# Nanobody mutations against a Mesorhizobium PilZ domain-containing protein

The target is a PilZ domain-containing protein from an unclassified Mesorhizobium.

Target sequence (possibly one domain of the protein): MPEGAETRRDHRQRVLKRATIIISITSSEISCTMRNQHAGGAELKLPAETRIPTEFLLYVPVDGVAYRSVVRWRKNEKVGIQFTGVEPKPRLHYG

Starting nanobody, numbered sequentially along the chain: QVQLVESGGGLVQPGRSLRLSCAASGYPSSGLFRAWYRQAPGKQRELVASITYLGNTDYADSVKGRFTISRDNGKNTVYLQMNSLKPEDTAVYYCNVPFTNYWGQGTQVTVSS

A model of the two together, with the target as the first chain:
Amino acid sequence: MPEGAETRRDHRQRVLKRATIIISITSSEISCTMRNQHAGGAELKLPAETRIPTEFLLYVPVDGVAYRSVVRWRKNEKVGIQFTGVEPKPRLHYG
Amino acid sequence: QVQLVESGGGLVQPGRSLRLSCAASGYPSSGLFRAWYRQAPGKQRELVASITYLGNTDYADSVKGRFTISRDNGKNTVYLQMNSLKPEDTAVYYCNVPFTNYWGQGTQVTVSS
């Protein structure tokens, strides 16, 4: 499929966003990419074998926020999520 | 403005129980994480327990089986039930919203015979 053509017709400039799934305060940051973002949710891509919980915080650095997220479906490496809220950029560095 | 207010601390004998409460205001009750930390004199602050909005919990090894974290999302309040208290549990207990700089002022728990 010609990704460039569909991207330009459906969105101004589709940009794959790097994102971090935060499932606990002590560990388990999982890297993924986010696609097809809209007001109520997004599609994530991560390895098919990677397990993730039903709820998590999704930090998106380019957006400068974290989305409260609930998994709605999963098919192999693709995960559909619903945003249930927005939280400030998480403080992931230690002082 | 965010406020976290702890209550329920006190002086108790070993083997007894206390229940701590942390009422939050100015922060959404739908926030994903809530946590309890504690700090004993001369020691670094340590995580005691955490809970997610849907009720998934984590505990420090030293309190597993004795402490239970819970939350009442309708009251924007988180609790720490502390059973079988030991002198080692003596500390100031702090409520926290993880990944933020929001902390309560703390409540003292002293376990002494």
């Amino acid at each position: 499929m010609p990704e460039g053509a569909e991207t330009r017709r459906d969105h101004r400039q589709r940009v794959l966003k790097r994102a971090t799934i935060i499932i606990s305060i002590t560990s388990s940051e999982i890297s993924c990419t986010m696609r097809n973002q809209h007001a109520g949710g997004a599609e994530l891509k991560l390895p098919a074998e990677t397990r993730i919980p039903t709820e998590f915080l999704l930090y998106v650095p380019v957006d400068g926020v974290a989305y409260r997220s609930v998994v709605r479906w999963r098919k192999n490496e693709k995960v559909g999520i619903q945003f249930t809220g927005v939280e400030p950029k998480p403080r992931l560095h230690y002082g | 403005q965010v406020q976290l207010v702890e209550s329920g601390g006190g002086l108790v004998q070993p083997g007894r129980s206390l229940r701590l409460s942390c009422a939050a205001s100015g922060y959404p009750s739908s926030g994903l994480f809530r946590a309890w930390y504690r700090q004993a004199p001369g020691k670094q602050r340590e995580l005691v327990a955490s809970i997610t909005y849907l009720g998934n919990t984590d505990y420090a090894d030293s309190v597993k089986g004795r402490f239970t974290i819970s939350r009442d999302n309708g009251k924007n309040t988180v609790y720490l039930q502390m059973n079988s208290l030991k002198p080692e549990d003596t500390a100031v207990y702090y409520c926290n919203v993880p990944f933020t700089n929001y902390w309560g002022q703390g409540t003292q728990v002293t376990v002494s015979s």

All structures and binding changes described here come from a computational model, and none has been observed experimentally.

## Step 1: P98F

The binder's CDR3 residue P98 rests against I25 in a target loop. Replacing it with phenylalanine scores far below the starting design, which remains the baseline. The model finds no reliable binding mode, possibly because the larger ring does not fit or because CDR3 needs proline's rigidity.

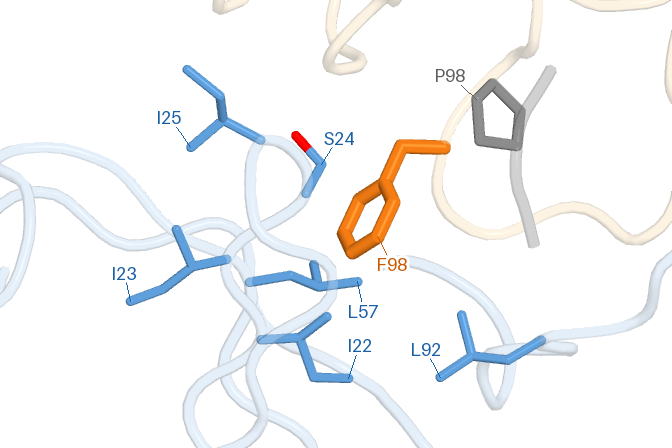
P98F near target I22, I25 and L92, with the old side chain in gray, the new one in orange and target residues in blue. In every panel, a dashed line is a polar contact in that particular model; the text goes by what most predictions agree on, which may be fewer bonds.

## Step 2: S30A

S30 in CDR1 hydrogen-bonds to target R68 through both its backbone and its side chain. Predicted affinity is essentially unchanged with alanine, and the mutation is not adopted. The backbone bond survives, suggesting that the serine hydroxyl contributes little.

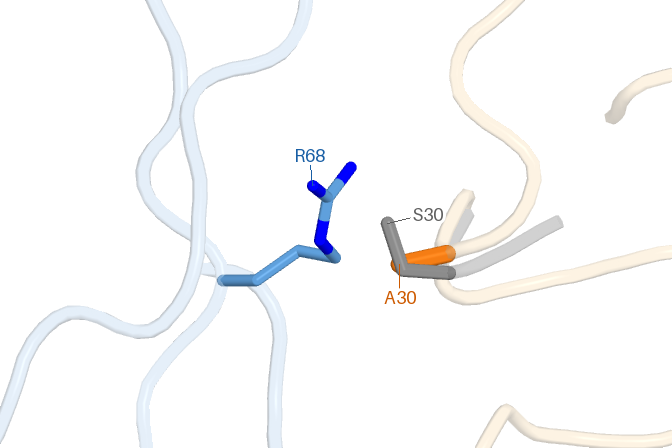
S30A beside target R68.

## Step 3: L54K

In CDR2, L54 lies against target E55 and forms a backbone hydrogen bond with it. Lysine is computed to be favorable, and L54K enters the baseline. K54 makes the same contacts, so they do not explain the gain. A positive charge near the acidic E55 is a plausible cause, although no salt bridge is modelled.

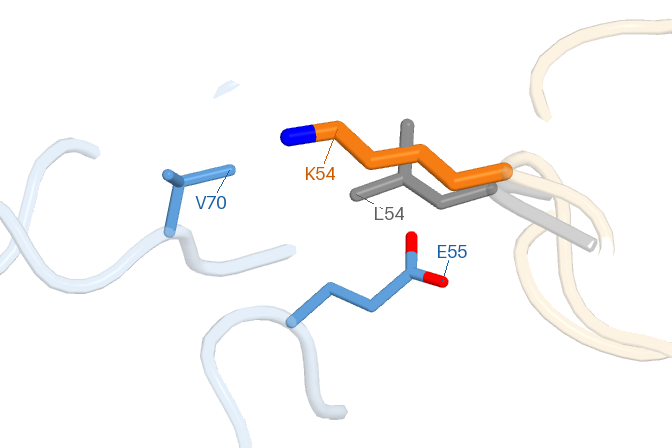
L54K with target E55 and V70.

## Step 4: L32I + F33R

In CDR1, L32 contacts target E55, F56, L57 and R68, and its backbone hydrogen-bonds to target E87. Its neighbor F33 covers target I22, I23, S24 and L57. The double mutant is much less likely to bind, by the model, and is discarded. No dependable pose emerges. Arginine brings charge to a largely hydrophobic patch and isoleucine branches close to the backbone, but their effects cannot be separated.

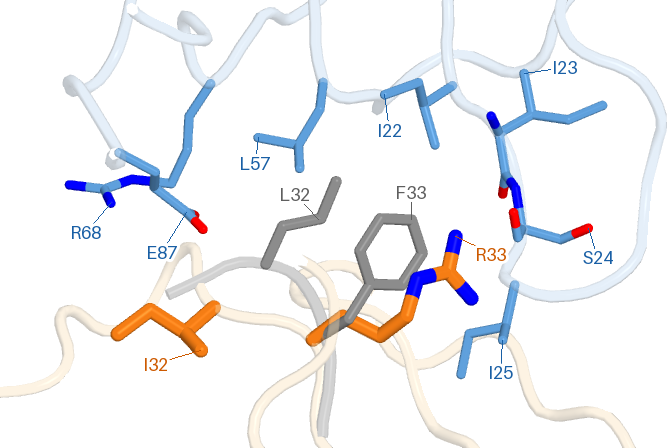
L32I + F33R laid onto the earlier design's pose, near target I22, I25, L57 and R68.

## Step 5: S50F

The small CDR2 residue S50 touches target I25. With phenylalanine here, predicted affinity decreases, so serine stays. F50 contacts target S24 as well as I25, but the binder's S30 and L32 lose their contacts with target R68. The added bulk probably shifts the binder at the expense of CDR1.

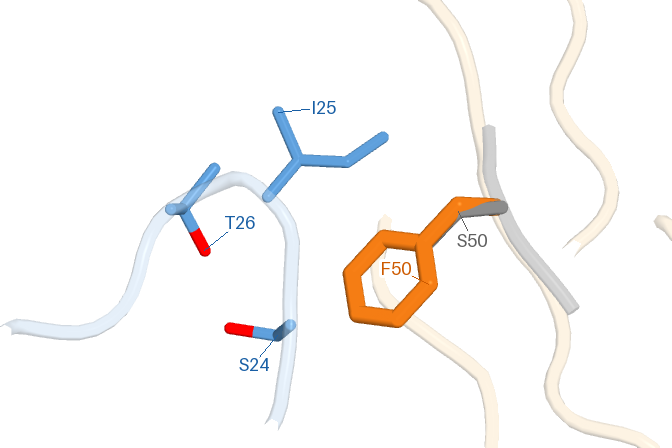
S50F beside target S24, I25 and T26.

## Step 6: L32W

This step exchanges binder L32, which sits against target E55, F56, L57 and R68, for tryptophan. The variant scores below the baseline and is set aside. W32 keeps leucine's contacts, and binder F33 trades target I23 for I25. Hydrogen bonds from binder Y27 to target E87 and from the S30 side chain to target R68 disappear. The large, rigid ring may distort CDR1.

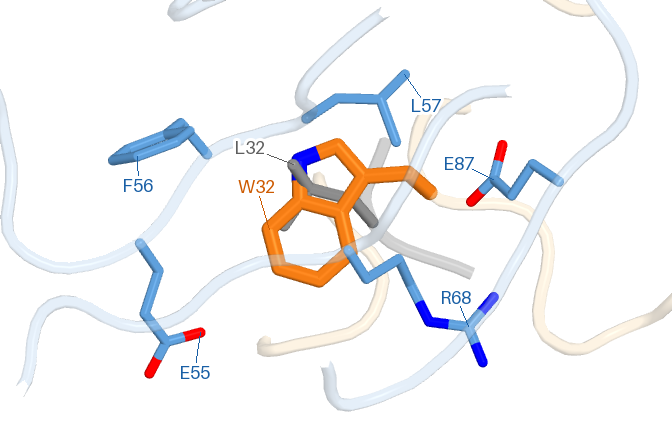
L32W among target E55, F56, L57, R68 and E87.

## Step 7: S50R

Arginine replaces binder S50 next to target I25. The mutation is predicted to be severely damaging and is not retained. The model cannot place the binder with confidence. Together with S50F, this suggests limited room, and a charge beside the hydrophobic I25 may add to the cost.

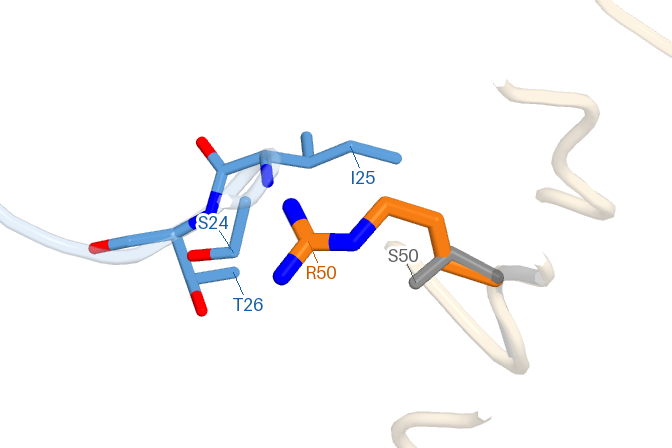
S50R laid onto the earlier design's pose, beside target S24, I25 and T26.

## Step 8: T52A

T52 in CDR2 forms a hydrogen bond with target E55. Alanine scores far below the baseline, so threonine remains. A52 only grazes E55, and binder F33 loses contact with target I22. The threonine hydroxyl appears to be an important anchor to the glutamate.

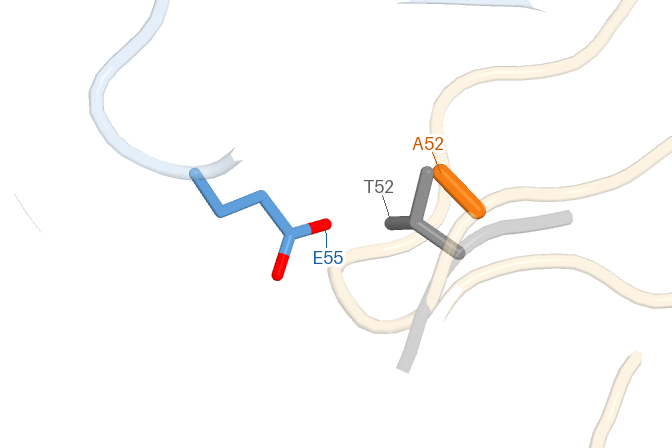
T52A beside target E55.

## Step 9: F99V

F99 in CDR3 nestles among target I22, I25, P90 and L92, with a backbone-to-backbone hydrogen bond to target R91. Predicted affinity decreases sharply with valine, and the baseline stands. The variant has no well-defined pose. Valine is probably too short to span this hydrophobic patch.

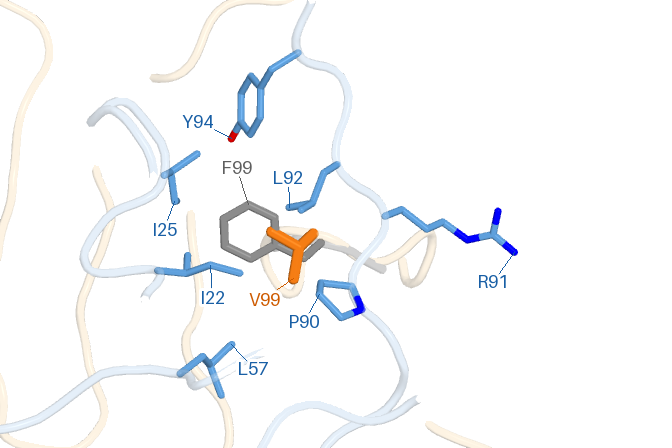
F99V laid onto the earlier design's pose, near target I22, I25, P90, R91 and L92.

## Step 10: L32M

Methionine takes the place of binder L32 against target E55, F56, L57 and R68. The mutation is predicted to be advantageous and joins L54K in the baseline. M32 preserves those contacts and the backbone bond to target E87. Binder F33 now reaches target I25 and binder Y53 reaches target R68, while the S30 side-chain bond is lost. A flexible, unbranched chain may settle into this site more easily than leucine or tryptophan.

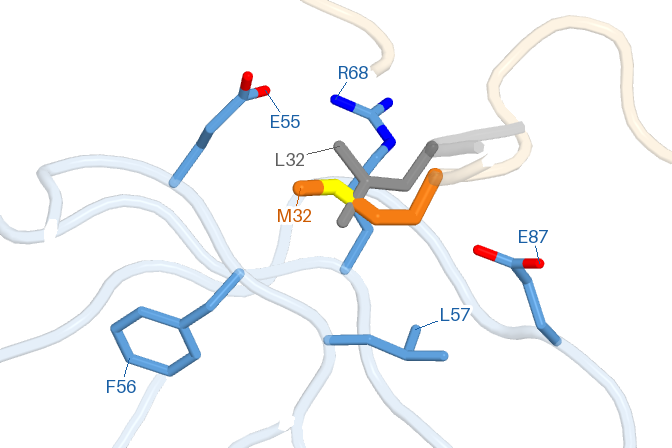
L32M among target E55, F56, L57, R68 and E87.

## Step 11: T52Y + N56S

The CDR2 residues T52 and N56 both hydrogen-bond to target E55. Changing them to tyrosine and serine is computed to be highly unfavorable, and neither mutation is kept. No convincing complex results. Tyrosine may be too large and serine too short to preserve the bonds, but neither is tested alone.

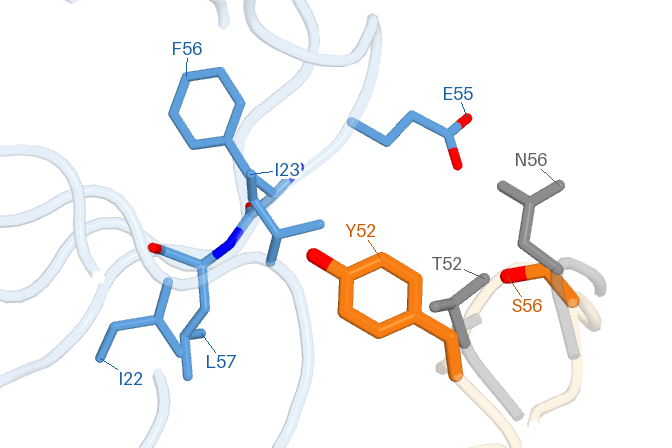
T52Y + N56S near target E55, F56 and L57.

## Step 12: P28F

P28 in CDR1 makes only glancing contact with target V86. The phenylalanine variant scores far below the baseline and is dropped. F28 lies against target V86, E87 and P88, but binder Y27 loses its hydrogen bond to E87 and its contact with P88, and binder F33 leaves target I25. The new ring seems to displace Y27, and removing proline may also loosen the loop.

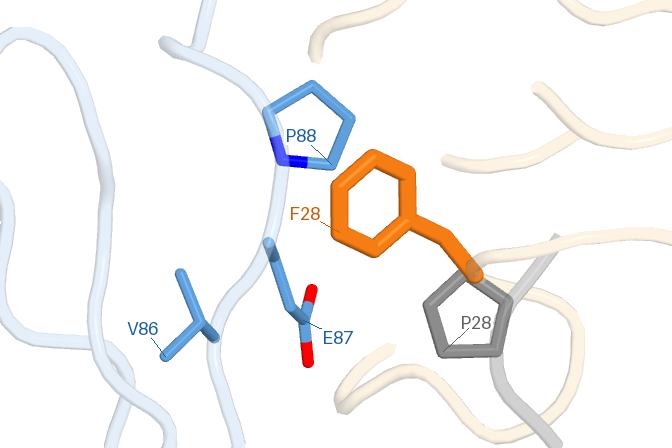
P28F beside target V86, E87 and P88.

## Step 13: P28Y

Tyrosine is placed at the same binder position, where proline brushes target V86. By the model, this variant is far less likely to bind, so P28 stays. Y28 contacts target V86, E87 and P88, and binder Y27 again loses E87 and P88. The shared pattern points to aromatic bulk or the loss of proline as the cause, with no rescue from the hydroxyl.

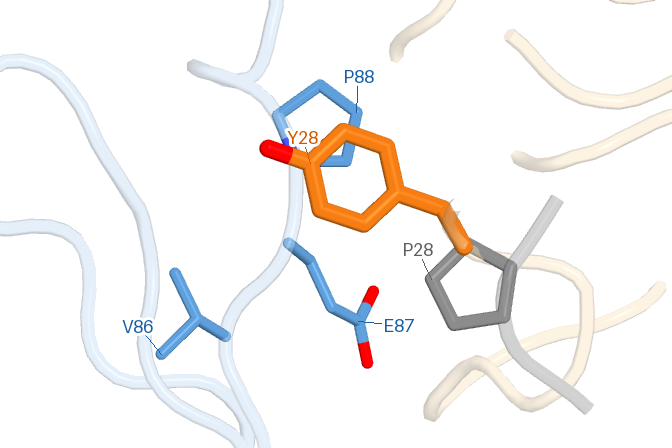
P28Y beside target V86, E87 and P88.

## Step 14: F33Y + N101Q

Binder F33 covers target I22 through I25 and L57, while N101 in CDR3 leans on target R91. The pair of mutations is predicted to be strongly damaging and is not carried forward. This is despite new hydrogen bonds from Y33 to the backbone of target I22, I23 and S24, and from Q101 to R91. Burying a hydroxyl may cost more than these bonds return, although N101Q could also be responsible.

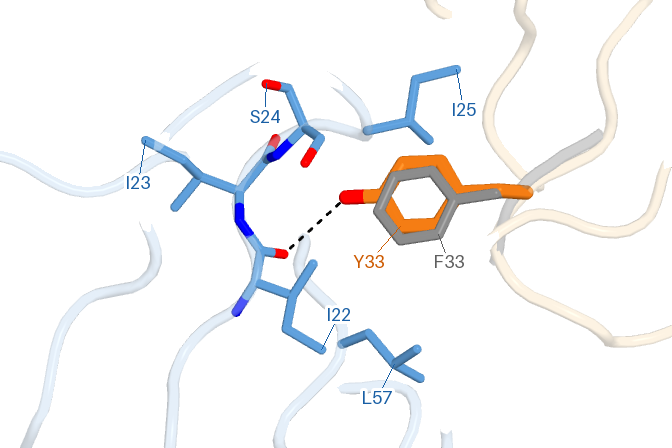
F33Y beside target I22, I23, S24, I25 and L57.

## Step 15: G31P + Y53F

G31 in CDR1 lightly touches target R68 and E87, and Y53 in CDR2 rests on R68. Predicted affinity increases, and both mutations enter the baseline. P31 only skims E87, F53 stays on R68, and binder Y27 loses its hydrogen bond to E87, so the contacts offer no clear explanation. Proline may stiffen CDR1, and a ring without a hydroxyl may suffice against arginine, but neither mutation can be credited individually.

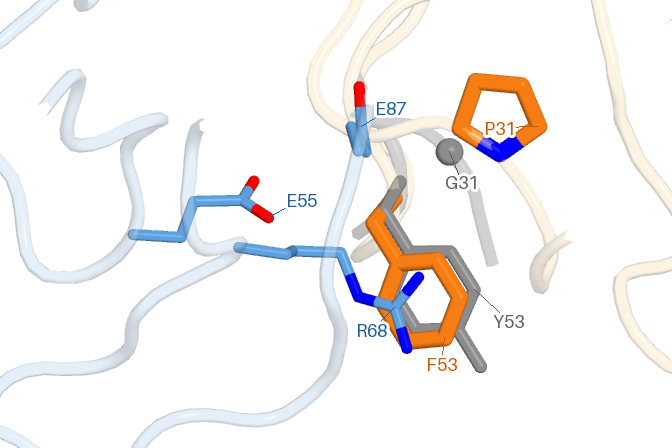
G31P + Y53F near target E55, R68 and E87.

## Step 16: D58E

D58 in CDR2 has no consistent contact with the target. Glutamate is predicted to be tolerated, with no clear gain, and the baseline keeps aspartate. The longer side chain forms a hydrogen bond with target T26. That bond probably adds little at the edge of the interface, where water can compete for it.

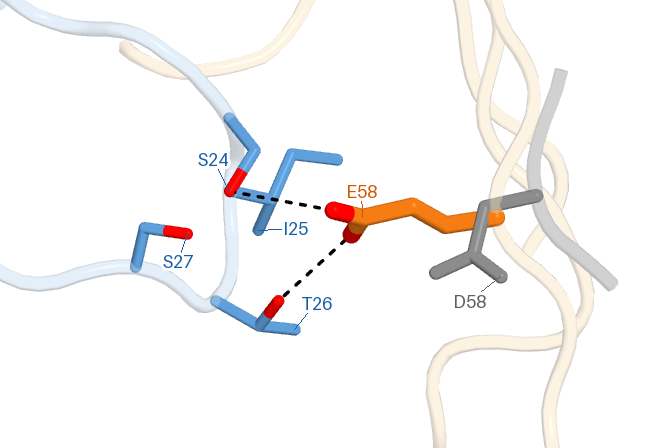
D58E near target S24, I25, T26 and S27.

## Step 17: T52K

Binder T52, which both contacts and hydrogen-bonds to target E55, is changed to lysine. The mutation is computed to be very unfavorable and is rejected. The pose becomes uncertain even though the charge complements E55. Considered with the alanine and tyrosine variants, this suggests that the position needs a compact hydrogen-bonding side chain.

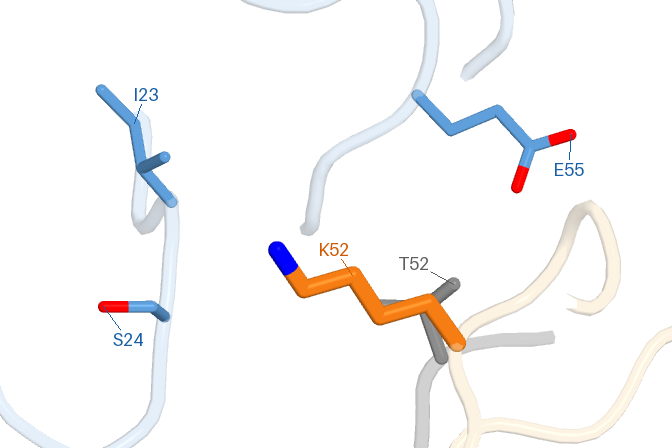
T52K near target I23, S24 and E55.

## Step 18: F33I + F99L

Binder F33 contacts target I22, I23, S24 and L57, while binder F99 contacts target I22, S24, I25, P90 and L92 and bonds to the R91 backbone. The double mutant scores far below the baseline, which is unchanged. The model settles on no reliable arrangement. Both replacements are hydrophobic, so the size and flat shape of at least one ring probably matter.

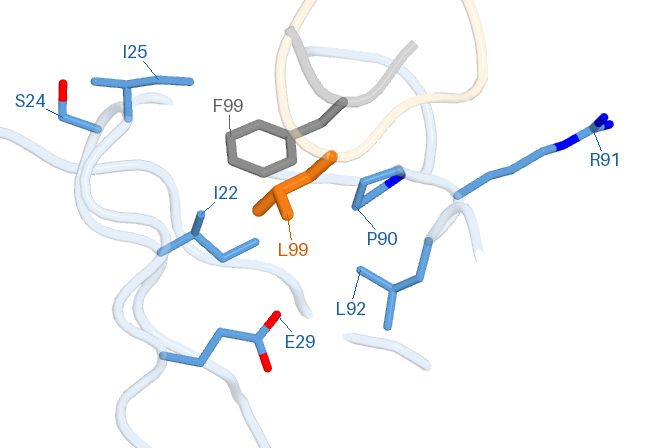
F99L among target I22, I25, P90, R91 and L92.

## Step 19: S30H + S50P

The backbone of binder S30 hydrogen-bonds to target R68, and binder S50 touches target I25. Predicted affinity decreases steeply with histidine and proline, so both serines remain. No trustworthy pose is obtained. Proline may disrupt the backbone at the base of CDR2, or histidine may crowd R68, and this step cannot distinguish the two.

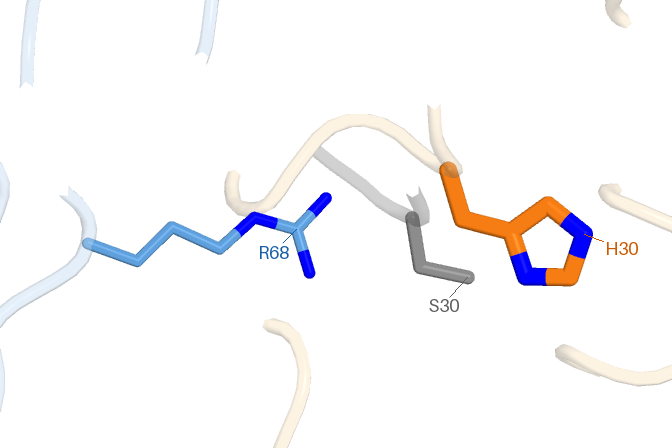
S30H beside target R68.

## Final design

The best design is the baseline from step 15, carrying G31P + L32M + Y53F + L54K. It scores far above the starting nanobody, and its interface is predicted with confidence.

Final sequence: QVQLVESGGGLVQPGRSLRLSCAASGYPSSPMFRAWYRQAPGKQRELVASITFKGNTDYADSVKGRFTISRDNGKNTVYLQMNSLKPEDTAVYYCNVPFTNYWGQGTQVTVSS

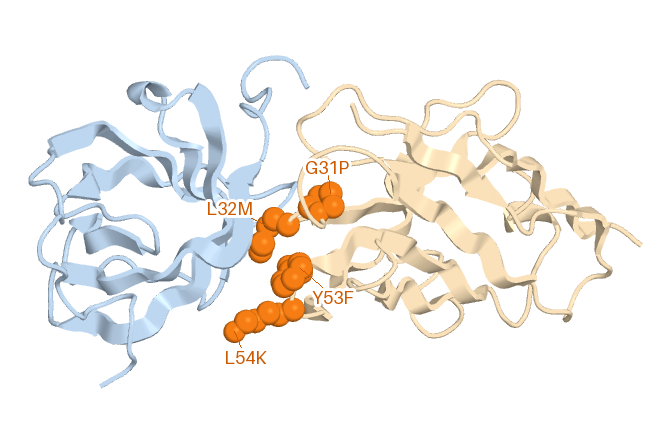
The final complex, with the target in pale blue, the binder in pale orange and side chains that differ from the start as orange spheres.

## What the predictions favor against this target

The predictions favor phenylalanine at binder positions 33 and 99, covering the hydrophobic surface formed by target I22, I25, L57, P90 and L92. The evidence is more direct for F99, since F33 is only changed in pairs. Around target I25, where the binder's framework residue L47 also sits, they favor keeping a small S50 and a rigid P98.

Target E55 is the polar anchor. It is met by hydrogen bonds from binder T52, N56 and the K54 backbone. Lysine is computed to help at position 54 but to be very damaging at 52, so charge has to be placed where the side chain fits.

Along target E55, F56, L57 and R68, the model prefers a flexible methionine at binder position 32, whose backbone bonds to target E87. P31 and F53 are favored as a pair. In the final design, binder S29 and the S30 backbone hydrogen-bond to target R68, and binder N101 bonds to target R91.

The predictions argue against aromatic replacements at binder positions 28, 32, 50 and 98, long charged side chains at 50 and 52, shrinking F99, and removing the T52 hydroxyl. Extra contacts alone do not raise predicted affinity, particularly when they come at the cost of existing packing.